Replacements in a minibinder against a Chloroflexota peptide ABC transporter substrate-binding protein

The surface that the binder covers on this peptide ABC transporter substrate-binding protein is a hydrophobic helical patch, bordered by charged side chains and by loops with exposed backbone. The 94-residue binder meets it with helices 1 and 3. All structures and binding effects here are computed, and none is measured.

Target sequence, possibly one domain of the protein: MNLPESDWKHLSRLRPLALDRLCRRILQEAEAIIASAADRGSHRAYLDLYQHLREQDRVVADCFDNWRRSQGFFLLSLWHRYGLITDEELAGFTPEIQERVAASLPGQG

Starting binder: MRDESSRSERRKEILRDWAEYMIEYIQYYYKEFKENSDEEFKRKLEKLLELMREFKKMEDIEDFAELFFEAMIFLRRLFRKIREERRRRRWERR

Predicted complex (target, then binder):
């Protein structure tokens, strides 16, 4: 489903912010893995760090690769699921798009 | 505060629209794959297409919202691999 043009433009303006938030989260998680080396051993911590970065690179690609308007609704929904946009930023989309994003989540609890 | 029954019916409508979108998207991809020889991949797309068609009919479609997300992530990763392979093949055939 193509986003309306105004929603696609809003998504595009948010793209650098969403990317920075994901990368900051990835780096924060990497710091925790590194800090765990004293308890888990250096080799284990290194393997866990490698696996973390490899997995998170896929998440970065999922969220930001294939940047096309036809993918815009899914990209927005994925960003929302991963907490990459604020509620105020989500409120900047048209009401129909906000409703569709909310419907894409499993029940909120 | 919205009525919970009315919200549920609207959510079901939205999820069925999403299933229809995914059916069209999978069908597009299946056509794109007829020149590929990856039969396991074609089988996965066929199964996903059947699943989306069944979900459109389900009264309890809301229980499967997570599977729609997982399916879309799978399709996007698939698109990425196909585009990368096509770029590599075109480069090799020059």
């Amino acid at each position: 489903m193509n986003l309306p043009e105004s929603d696609w433009k809003h998504l595009s303006r948010l793209r650098p912010l969403a990317l920075d938030r994901l990368c900051r989260r990835i780096l924060q998680e990497a710091e925790a893995i590194i800090a765990s080396a004293a308890d888990r051993g250096s080799h284990r911590a290194y393997l866990d760090l490698y696996q973390h970065l490899r997995e998170q690179d896929r998440v970065v690609a999922d969220c930001f690769d294939n940047w096309r308007r036809s993918q815009g609704f899914f990209l927005l929904s994925l960003w929302h699921r991963y907490g990459l946009i604020t509620d105020e930023e989500l409120a900047g989309f048209t009401p129909e798009i906000q409703e569709r994003v909310a419907a894409s989540l499993p029940g909120q609890g | 505060m919205r009525d919970e029954s009315s919200r549920s019916e609207r959510r079901k409508e939205i999820l069925r629209d999403w299933a229809e979108y995914m059916i069209e998207y999978i069908q597009y991809y299946y056509k794109e794959f007829k020149e590929n020889s990856d039969e396991e991949f074609k089988r996965k797309l066929e199964k996903l297409l059947e699943l989306m068609r069944e979900f459109k009919k389900m009264e309890d479609i809301e229980d499967f919202a997570e599977l729609f997300f997982e399916a879309m992530i799978f399709l996007r990763r698939l698109f990425r691999k196909i585009r990368e392979e096509r770029r590599r093949r075109r480069w090799e055939r020059r």

The patch comprises target Phe73, Phe74 and Leu78. Binder helix 1 extends along target Glu99 to Leu105, while helix 3 reaches target Asp62, Asp65 and Arg81. Every replacement is in the binder and is made on the best design so far, initially the starting sequence.

Design 1. p.Trp18Asn/p.Tyr21Phe. Trp18 rests against target Phe73, Phe74 and Ser104; Tyr21 touches target Met1 and hydrogen-bonds to the Ser70 backbone. If these replacements are made, the binder is predicted to bind worse, so they are dropped. Asn18 forms hydrogen bonds with target Arg100 and Ser104, but Phe21 has no hydroxyl for the backbone bond. That loss may contribute, as may binder Phe69 and Ile73 leaving target Phe74.

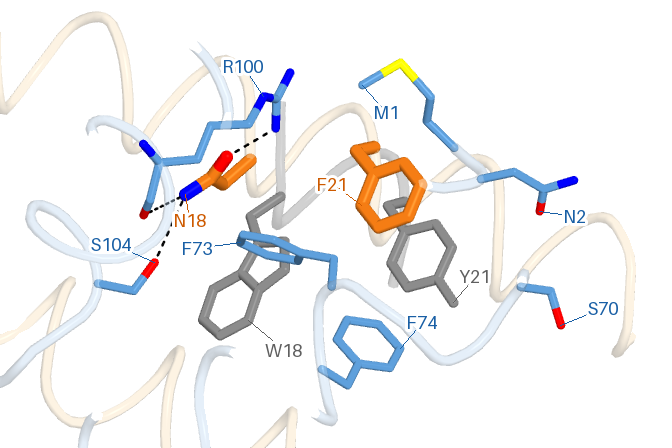
p.Trp18Asn/p.Tyr21Phe near target Phe73, Phe74, Arg100 and Ser104, with old side chains in gray, new ones in orange and target residues in blue. Each close-up shows one of several predicted models, with close polar atoms joined by dashes; the text goes by what most predictions agree on, which may be fewer bonds.

Design 2. p.Trp18Phe/p.Ala65Ser/p.Arg76Leu. Trp18 lies on the aromatic patch, and Ala65 grazes target Ser104 to Pro106. Arg76 contacts target Phe74 and hydrogen-bonds to Gln71 and the backbone of Asp62 and Asp65. The variant is predicted to lower affinity sharply and is discarded. The binder shifts, Phe18 keeps only target Phe73, and Ser65 adds nothing. Leu76 reaches target Asn66 and Phe74 but cannot reproduce the guanidinium's hydrogen bonds, a likely cost.

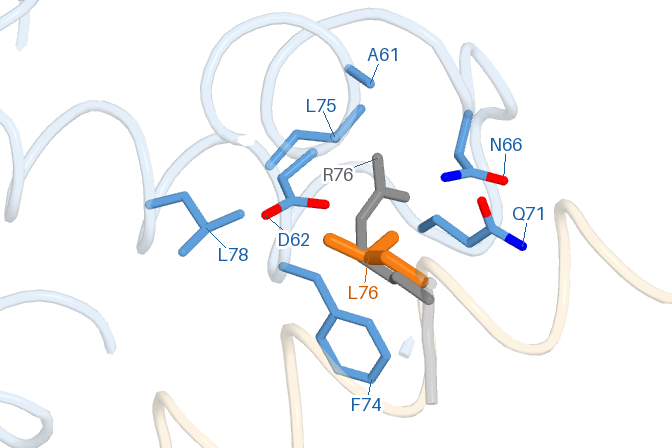
p.Arg76Leu with target Asp62, Asn66, Gln71 and Phe74.

Design 3. p.Ile14Val/p.Trp18Asn/p.Met72Ile. Ile14 sits on target Arg100 and Ala103, while Trp18 and Met72 both contact target Phe74. In the model, this variant looks like a better binder and becomes the best design so far. Val14 adds target Glu99, Ile72 adds Leu78, and Asn18 bonds to Ser104 and to both the side chain and backbone of Arg100. Asn18 also appears in design 1, so its value may depend on the accompanying replacements or on retaining binder Tyr21.

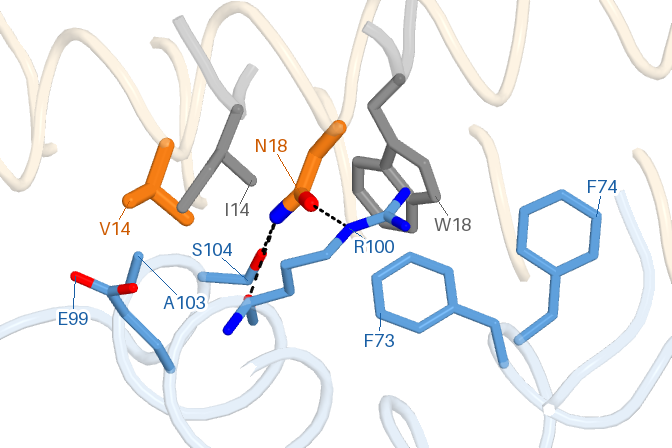
p.Trp18Asn and p.Ile14Val with target Phe73, Glu99, Arg100, Ala103 and Ser104.

Design 4. p.Leu15His/p.Arg77Lys. Leu15 lies against target Ala103 and Ser104, and Arg77 forms a salt bridge with target Asp62. Applied together, the replacements yield a much looser predicted binder and are not kept. His15 retains only Ala103, and the shorter Lys77 hardly reaches Asp62. Binder Arg11 also loses its hold on target Ala103 and Leu105, so weakening at both ends of the interface may explain the large drop.

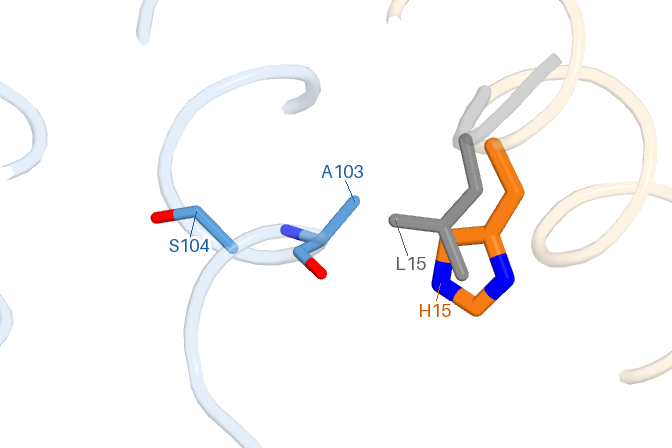
p.Leu15His with target Ala103 and Ser104.

Design 5. p.Phe68Leu/p.Ile72Leu/p.Phe79Asp. Phe68 contacts target Phe73 and Ser104, Ile72 contacts target Phe74 and Leu78, and Phe79 touches target Asn66. The replacements are expected to leave binding about as tight and are not adopted. Leu72 preserves its packing, while Leu68 loses steady contact. Asp79 hydrogen-bonds to target Asn66 and pairs with Arg68, possibly offsetting losses elsewhere.

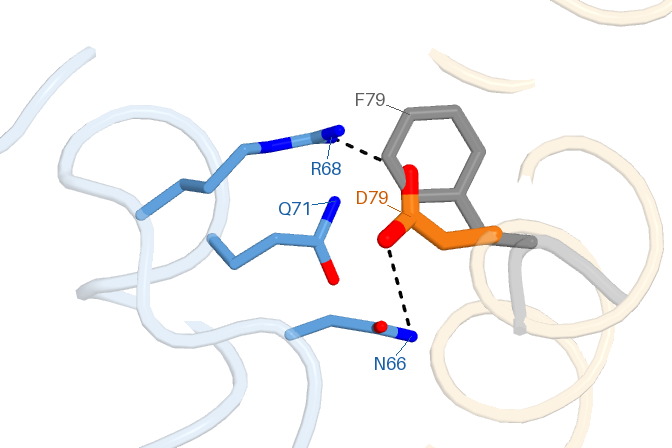
p.Phe79Asp with target Asn66, Arg68 and Gln71.

Design 6. p.Glu24Asp/p.Phe69Gly. Glu24 brushes target Met1, and Phe69 leans on target Leu78 and Arg81. If both are replaced, the binder is predicted to bind about equally well, and the best design so far stands. Asp24 remains peripheral, and Gly69 gives up nearly all contact. Binder Ile73 now touches target Leu78, which may compensate; the ring appears dispensable here.

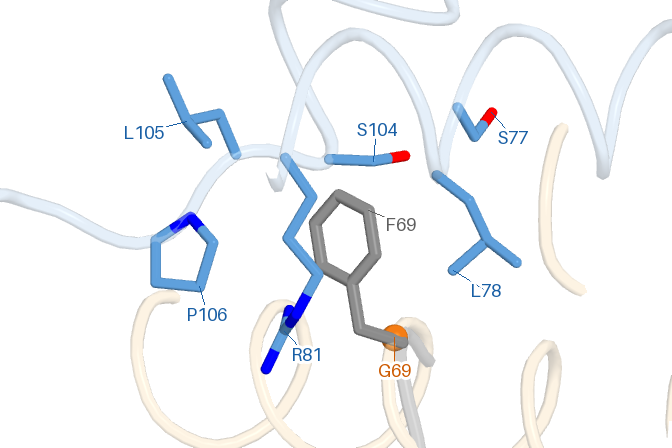
p.Phe69Gly with target Ser77, Leu78 and Arg81.

Design 7. p.Arg11Glu/p.Leu15Val/p.Leu75Tyr. Arg11 rests on target Ala103 and hydrogen-bonds to the backbone there and at Leu105. Leu15 touches target Ala103 and Ser104, and binder Leu75 touches target Phe74. The variant is predicted to be affinity-lowering and is set aside. Tyr75 gains a bond to target Gln71, but Val15 loses Ser104 and Glu11 makes no lasting contact. A carboxylate cannot donate hydrogen bonds to backbone carbonyls, which probably matters here.

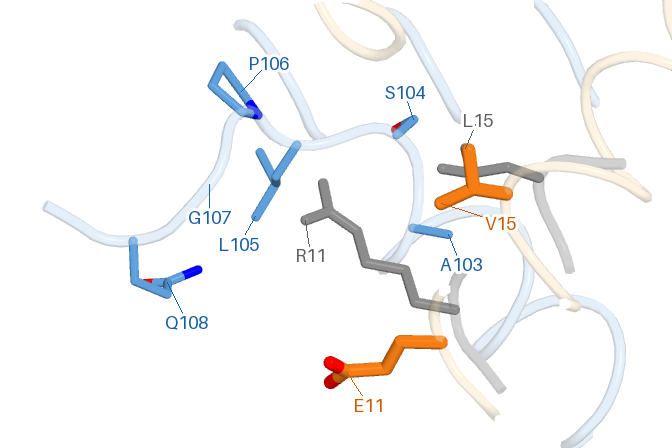
p.Arg11Glu and p.Leu15Val with target Ala103, Ser104 and Leu105.

Design 8. p.Asn18Thr/p.Tyr29Asn/p.Phe79Arg. Asn18 bonds to target Arg100 and Ser104, Tyr29 lies on target Ser70, and Phe79 on target Asn66. This variant looks like a worse binder in the model and is dropped. Thr18 touches only target Phe73, Asn29 loses steady contact, and Arg79 only skims target Asn66 and Gln71. Threonine may be too short for the amide's hydrogen bonds, although all three positions lose something.

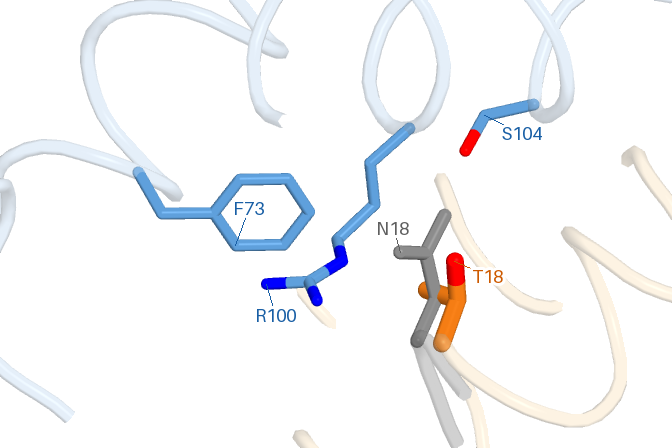
p.Asn18Thr with target Phe73, Arg100 and Ser104.

Design 9. p.Arg11Asn/p.Phe69Ala/p.Arg83Tyr. Arg11 holds the target backbone, and Phe69 contacts target Leu78 and Arg81. Arg83 bonds to target Asn66 while sitting near the like charge of Arg68. These replacements yield a looser predicted binder and are not retained. Ala69 keeps Arg81 and Tyr83 settles against Arg68, but Asn11 has no stable partner. Since glycine is tolerated at 69, the lost Arg11 bonds seem a likelier cause than the lost ring.

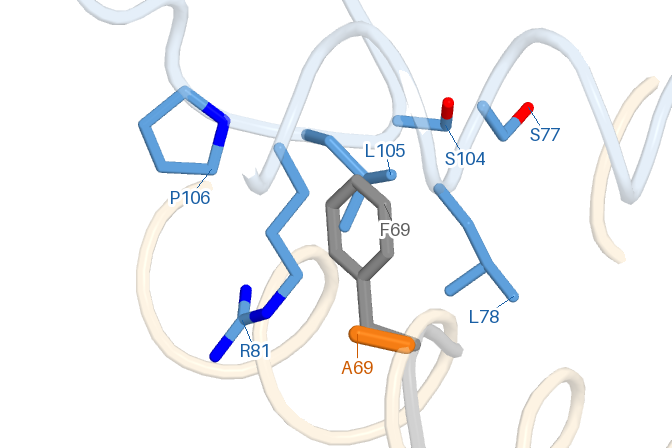
p.Phe69Ala with target Ser77, Leu78 and Arg81.

Design 10. p.Phe69Leu/p.Arg80His. Phe69 covers target Leu78 and Arg81. Arg80 touches target Ala61 and Asp65, bonds to the Ala61 backbone and pairs with Asp62. Predicted binding stays about as tight, and neither replacement is carried forward. Leu69 contacts target Ser77, Arg81, Ser104 and Pro106, while His80 keeps only Asp65. The broader packing may balance the lost salt bridges, which include binder Glu66 with target Arg81.

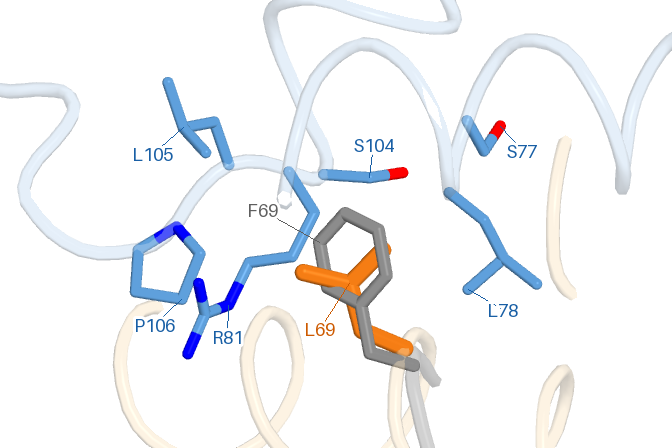
p.Phe69Leu with target Ser77, Arg81, Ser104 and Pro106.

Design 11. p.Glu62Ile/p.Arg80His. Binder Glu62 rests on target Pro106 and hydrogen-bonds to the Gly107 backbone; Arg80 engages target Ala61, Asp62 and Asp65. With these replacements, the binder is expected to bind worse, so they are dropped. Ile62 has no polar group for the loop and loses contact, and His80 again keeps only Asp65. Comparison with design 10 points toward Glu62, unless Leu69 masks a cost of His80 there.

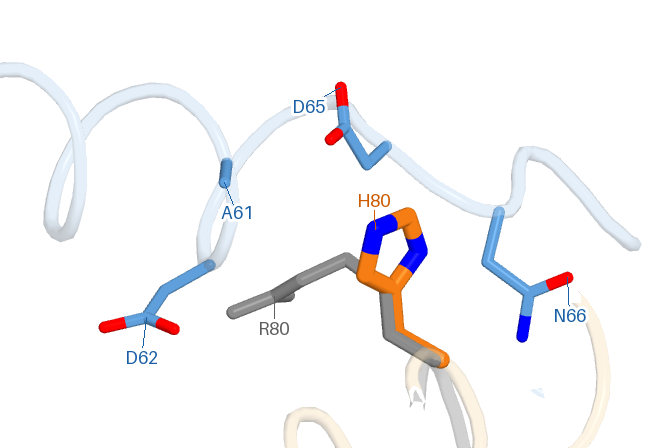
p.Arg80His with target Ala61, Asp62 and Asp65.

Design 12. p.Arg11Met/p.Tyr29Leu/p.Phe68Leu. Arg11 bonds to target Ala103 and Leu105, Tyr29 touches target Ser70, and Phe68 touches target Phe73 and Ser104. The prediction marks this variant as affinity-lowering, and it is discarded. Neither new leucine makes steady contact. Met11 still lies on Ala103 but forms no hydrogen bonds, suggesting that a long side chain alone cannot stand in for arginine.

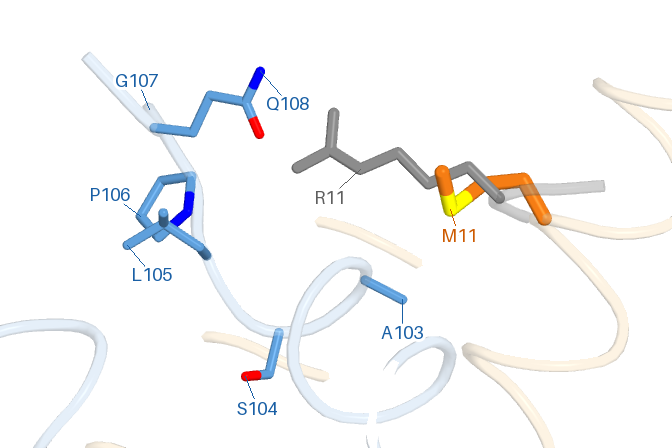
p.Arg11Met with target Ala103, Ser104 and Leu105.

Design 13. p.Arg10Ile/p.Arg11Pro/p.Glu62Pro. Arg10 forms a salt bridge with target Glu99, while Arg11 and Glu62 bond to the target backbone between Ala103 and Gly107. The modelled variant looks like a far worse binder and is not kept. Ile10 touches Ala103, Pro11 grazes Glu99, and Pro62 makes no steady contact. Binder Asn18 also loses bonds to target Arg100 and Ser104. So many polar losses plausibly explain the drop, and the prolines may also strain their helices.

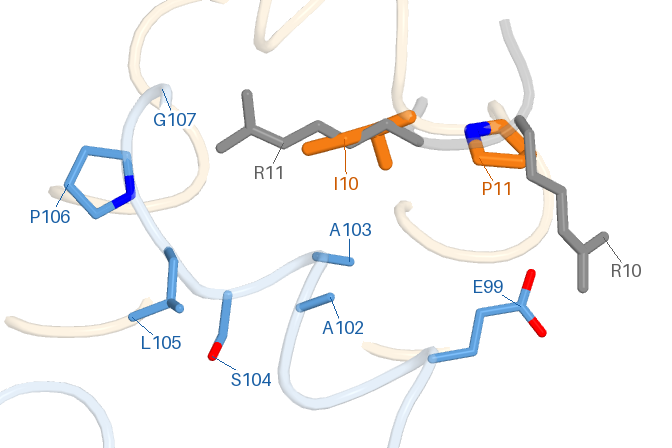
p.Arg11Pro and p.Arg10Ile with target Glu99, Ala103 and Leu105.

Design 14. p.Arg10Asn/p.Asn18Trp/p.Arg76Lys. Arg10 pairs with target Glu99, and Asn18 bonds to target Arg100 and Ser104. Arg76 bonds to target Gln71 and the backbone of Asp62, Asp65 and Asn66. The replacements yield a looser predicted binder and are dropped. The binder moves, Asn10 loses the salt bridge, and Trp18 spreads over the aromatic patch and bonds to target Ser77. Lys76 contacts only target Phe74, suggesting that positive charge does not substitute for arginine's multiple hydrogen-bond donors.

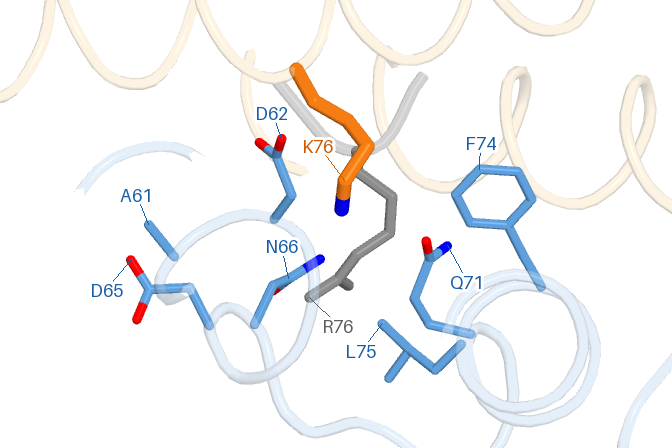
p.Arg76Lys with target Asp62, Asp65, Asn66, Gln71 and Phe74.

Design 15. p.Val14Trp/p.Phe69Trp. Val14 fits against target Glu99, Arg100 and Ala103, and Phe69 against target Leu78 and Arg81. The pair is expected to leave the binder bound less tightly and is set aside. Trp69 adds target Tyr82, but Trp14 loses Arg100, and binder Asn18 loses its bond to target Ser104. The bulk at 14 may disturb the close fit of helix 1.

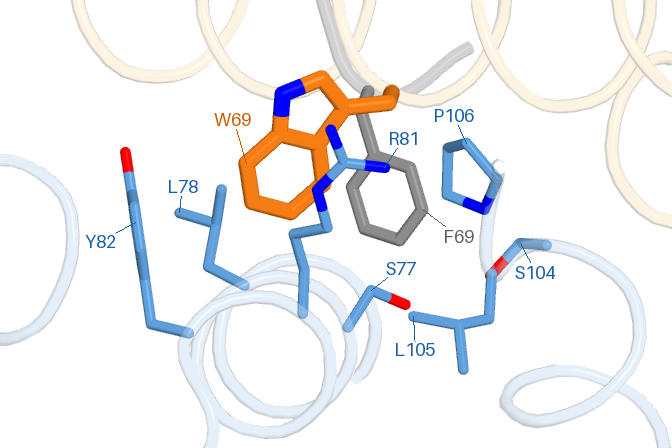
p.Phe69Trp with target Leu78, Arg81 and Tyr82.

Design 16. p.Met22Val/p.Tyr25His. Both original residues contact target Phe74, and Tyr25 also touches target Ser70 and hydrogen-bonds to Gln71. If these replacements are made, the binder is predicted to bind better, and this becomes the best design so far. Val22 and His25 both stay on Phe74, but His25 gives up the other two partners. The contacts do not explain the gain.

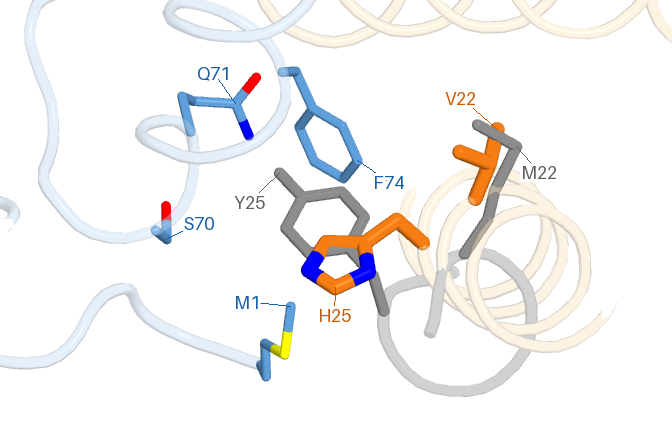
p.Tyr25His and p.Met22Val with target Ser70, Gln71 and Phe74.

Design 17. p.Asp17Leu/p.Phe68Leu/p.Phe79Tyr. At this point Asp17 has no steady partner, Phe68 touches target Ser104, and Phe79 lies against target Asn66, Arg68 and Gln71. The variant is predicted to enhance affinity, and all three replacements are kept. Leu17 rests on target Arg100, Leu68 hardly reaches Ser104, and Tyr79 keeps the same partners. Binder Tyr29 gains a bond to target Gln71, and Arg76 gains contact with target Phe74. Leucine against the aliphatic part of Arg100 may help, but no replacement is tested alone.

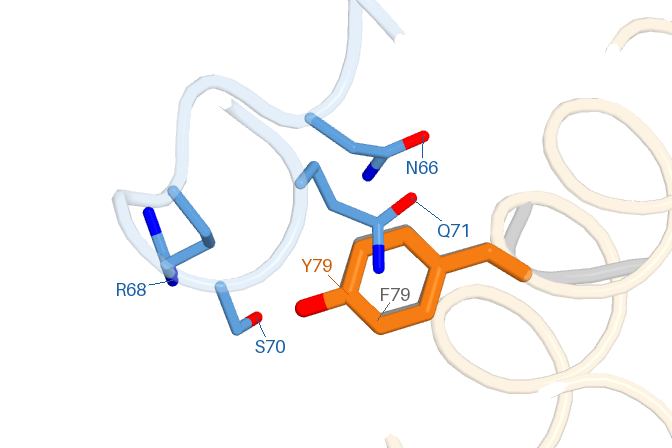
p.Phe79Tyr with target Asn66, Arg68 and Gln71.

Design 17 is the best overall, combining the replacements of designs 3, 16 and 17. It is predicted to bind far better than the starting binder, with a confidently modelled interface.

Final binder: MRDESSRSERRKEVLRLNAEYVIEHIQYYYKEFKENSDEEFKRKLEKLLELMREFKKMEDIEDFAELLFEAIIFLRRLYRKIREERRRRRWERR

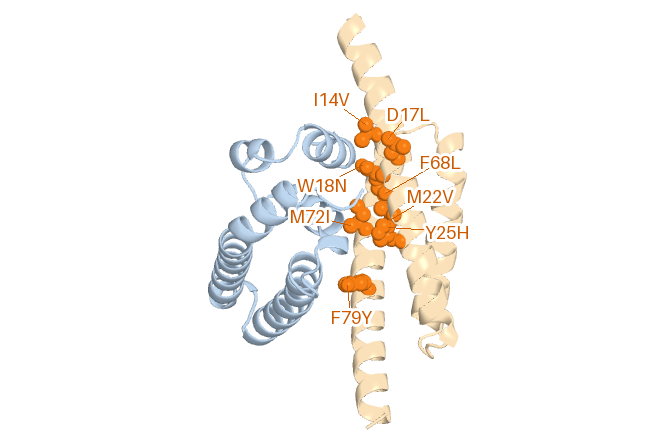
The final complex, with the target in pale blue, the binder in pale orange and side chains that differ from the start as orange spheres.

Although replacements are always tested in combination, the predictions favor a binder that hydrogen-bonds to the target's exposed backbone on both sides of the hydrophobic patch. Binder Arg11 serves target Ala103 and Leu105, Glu62 serves Gly107, and Arg76 serves Asp62 and Asp65. Every design replacing one of these three has weaker predicted binding. Binder Asn18 adds bonds to target Arg100 and Ser104 and is favored in the company of Val14, Tyr21 and Ile72. Arginines at binder positions 10 and 77 supply salt bridges to target Glu99 and Asp62.

Over the patch, the predictions favor binder Tyr21, Val22, His25, Ile72 and Leu75 around target Phe74. Along the target helix bearing Arg100 and Ala103, they favor modest aliphatic side chains: binder Val14, Leu15 and Leu17. Binder positions 68, 69 and 79 appear more permissive. The changes to avoid, on these predictions, are removing the backbone-binding side chains, substituting lysine for Arg76 or Arg77, placing tryptophan at 14, and putting proline at 11 or 62.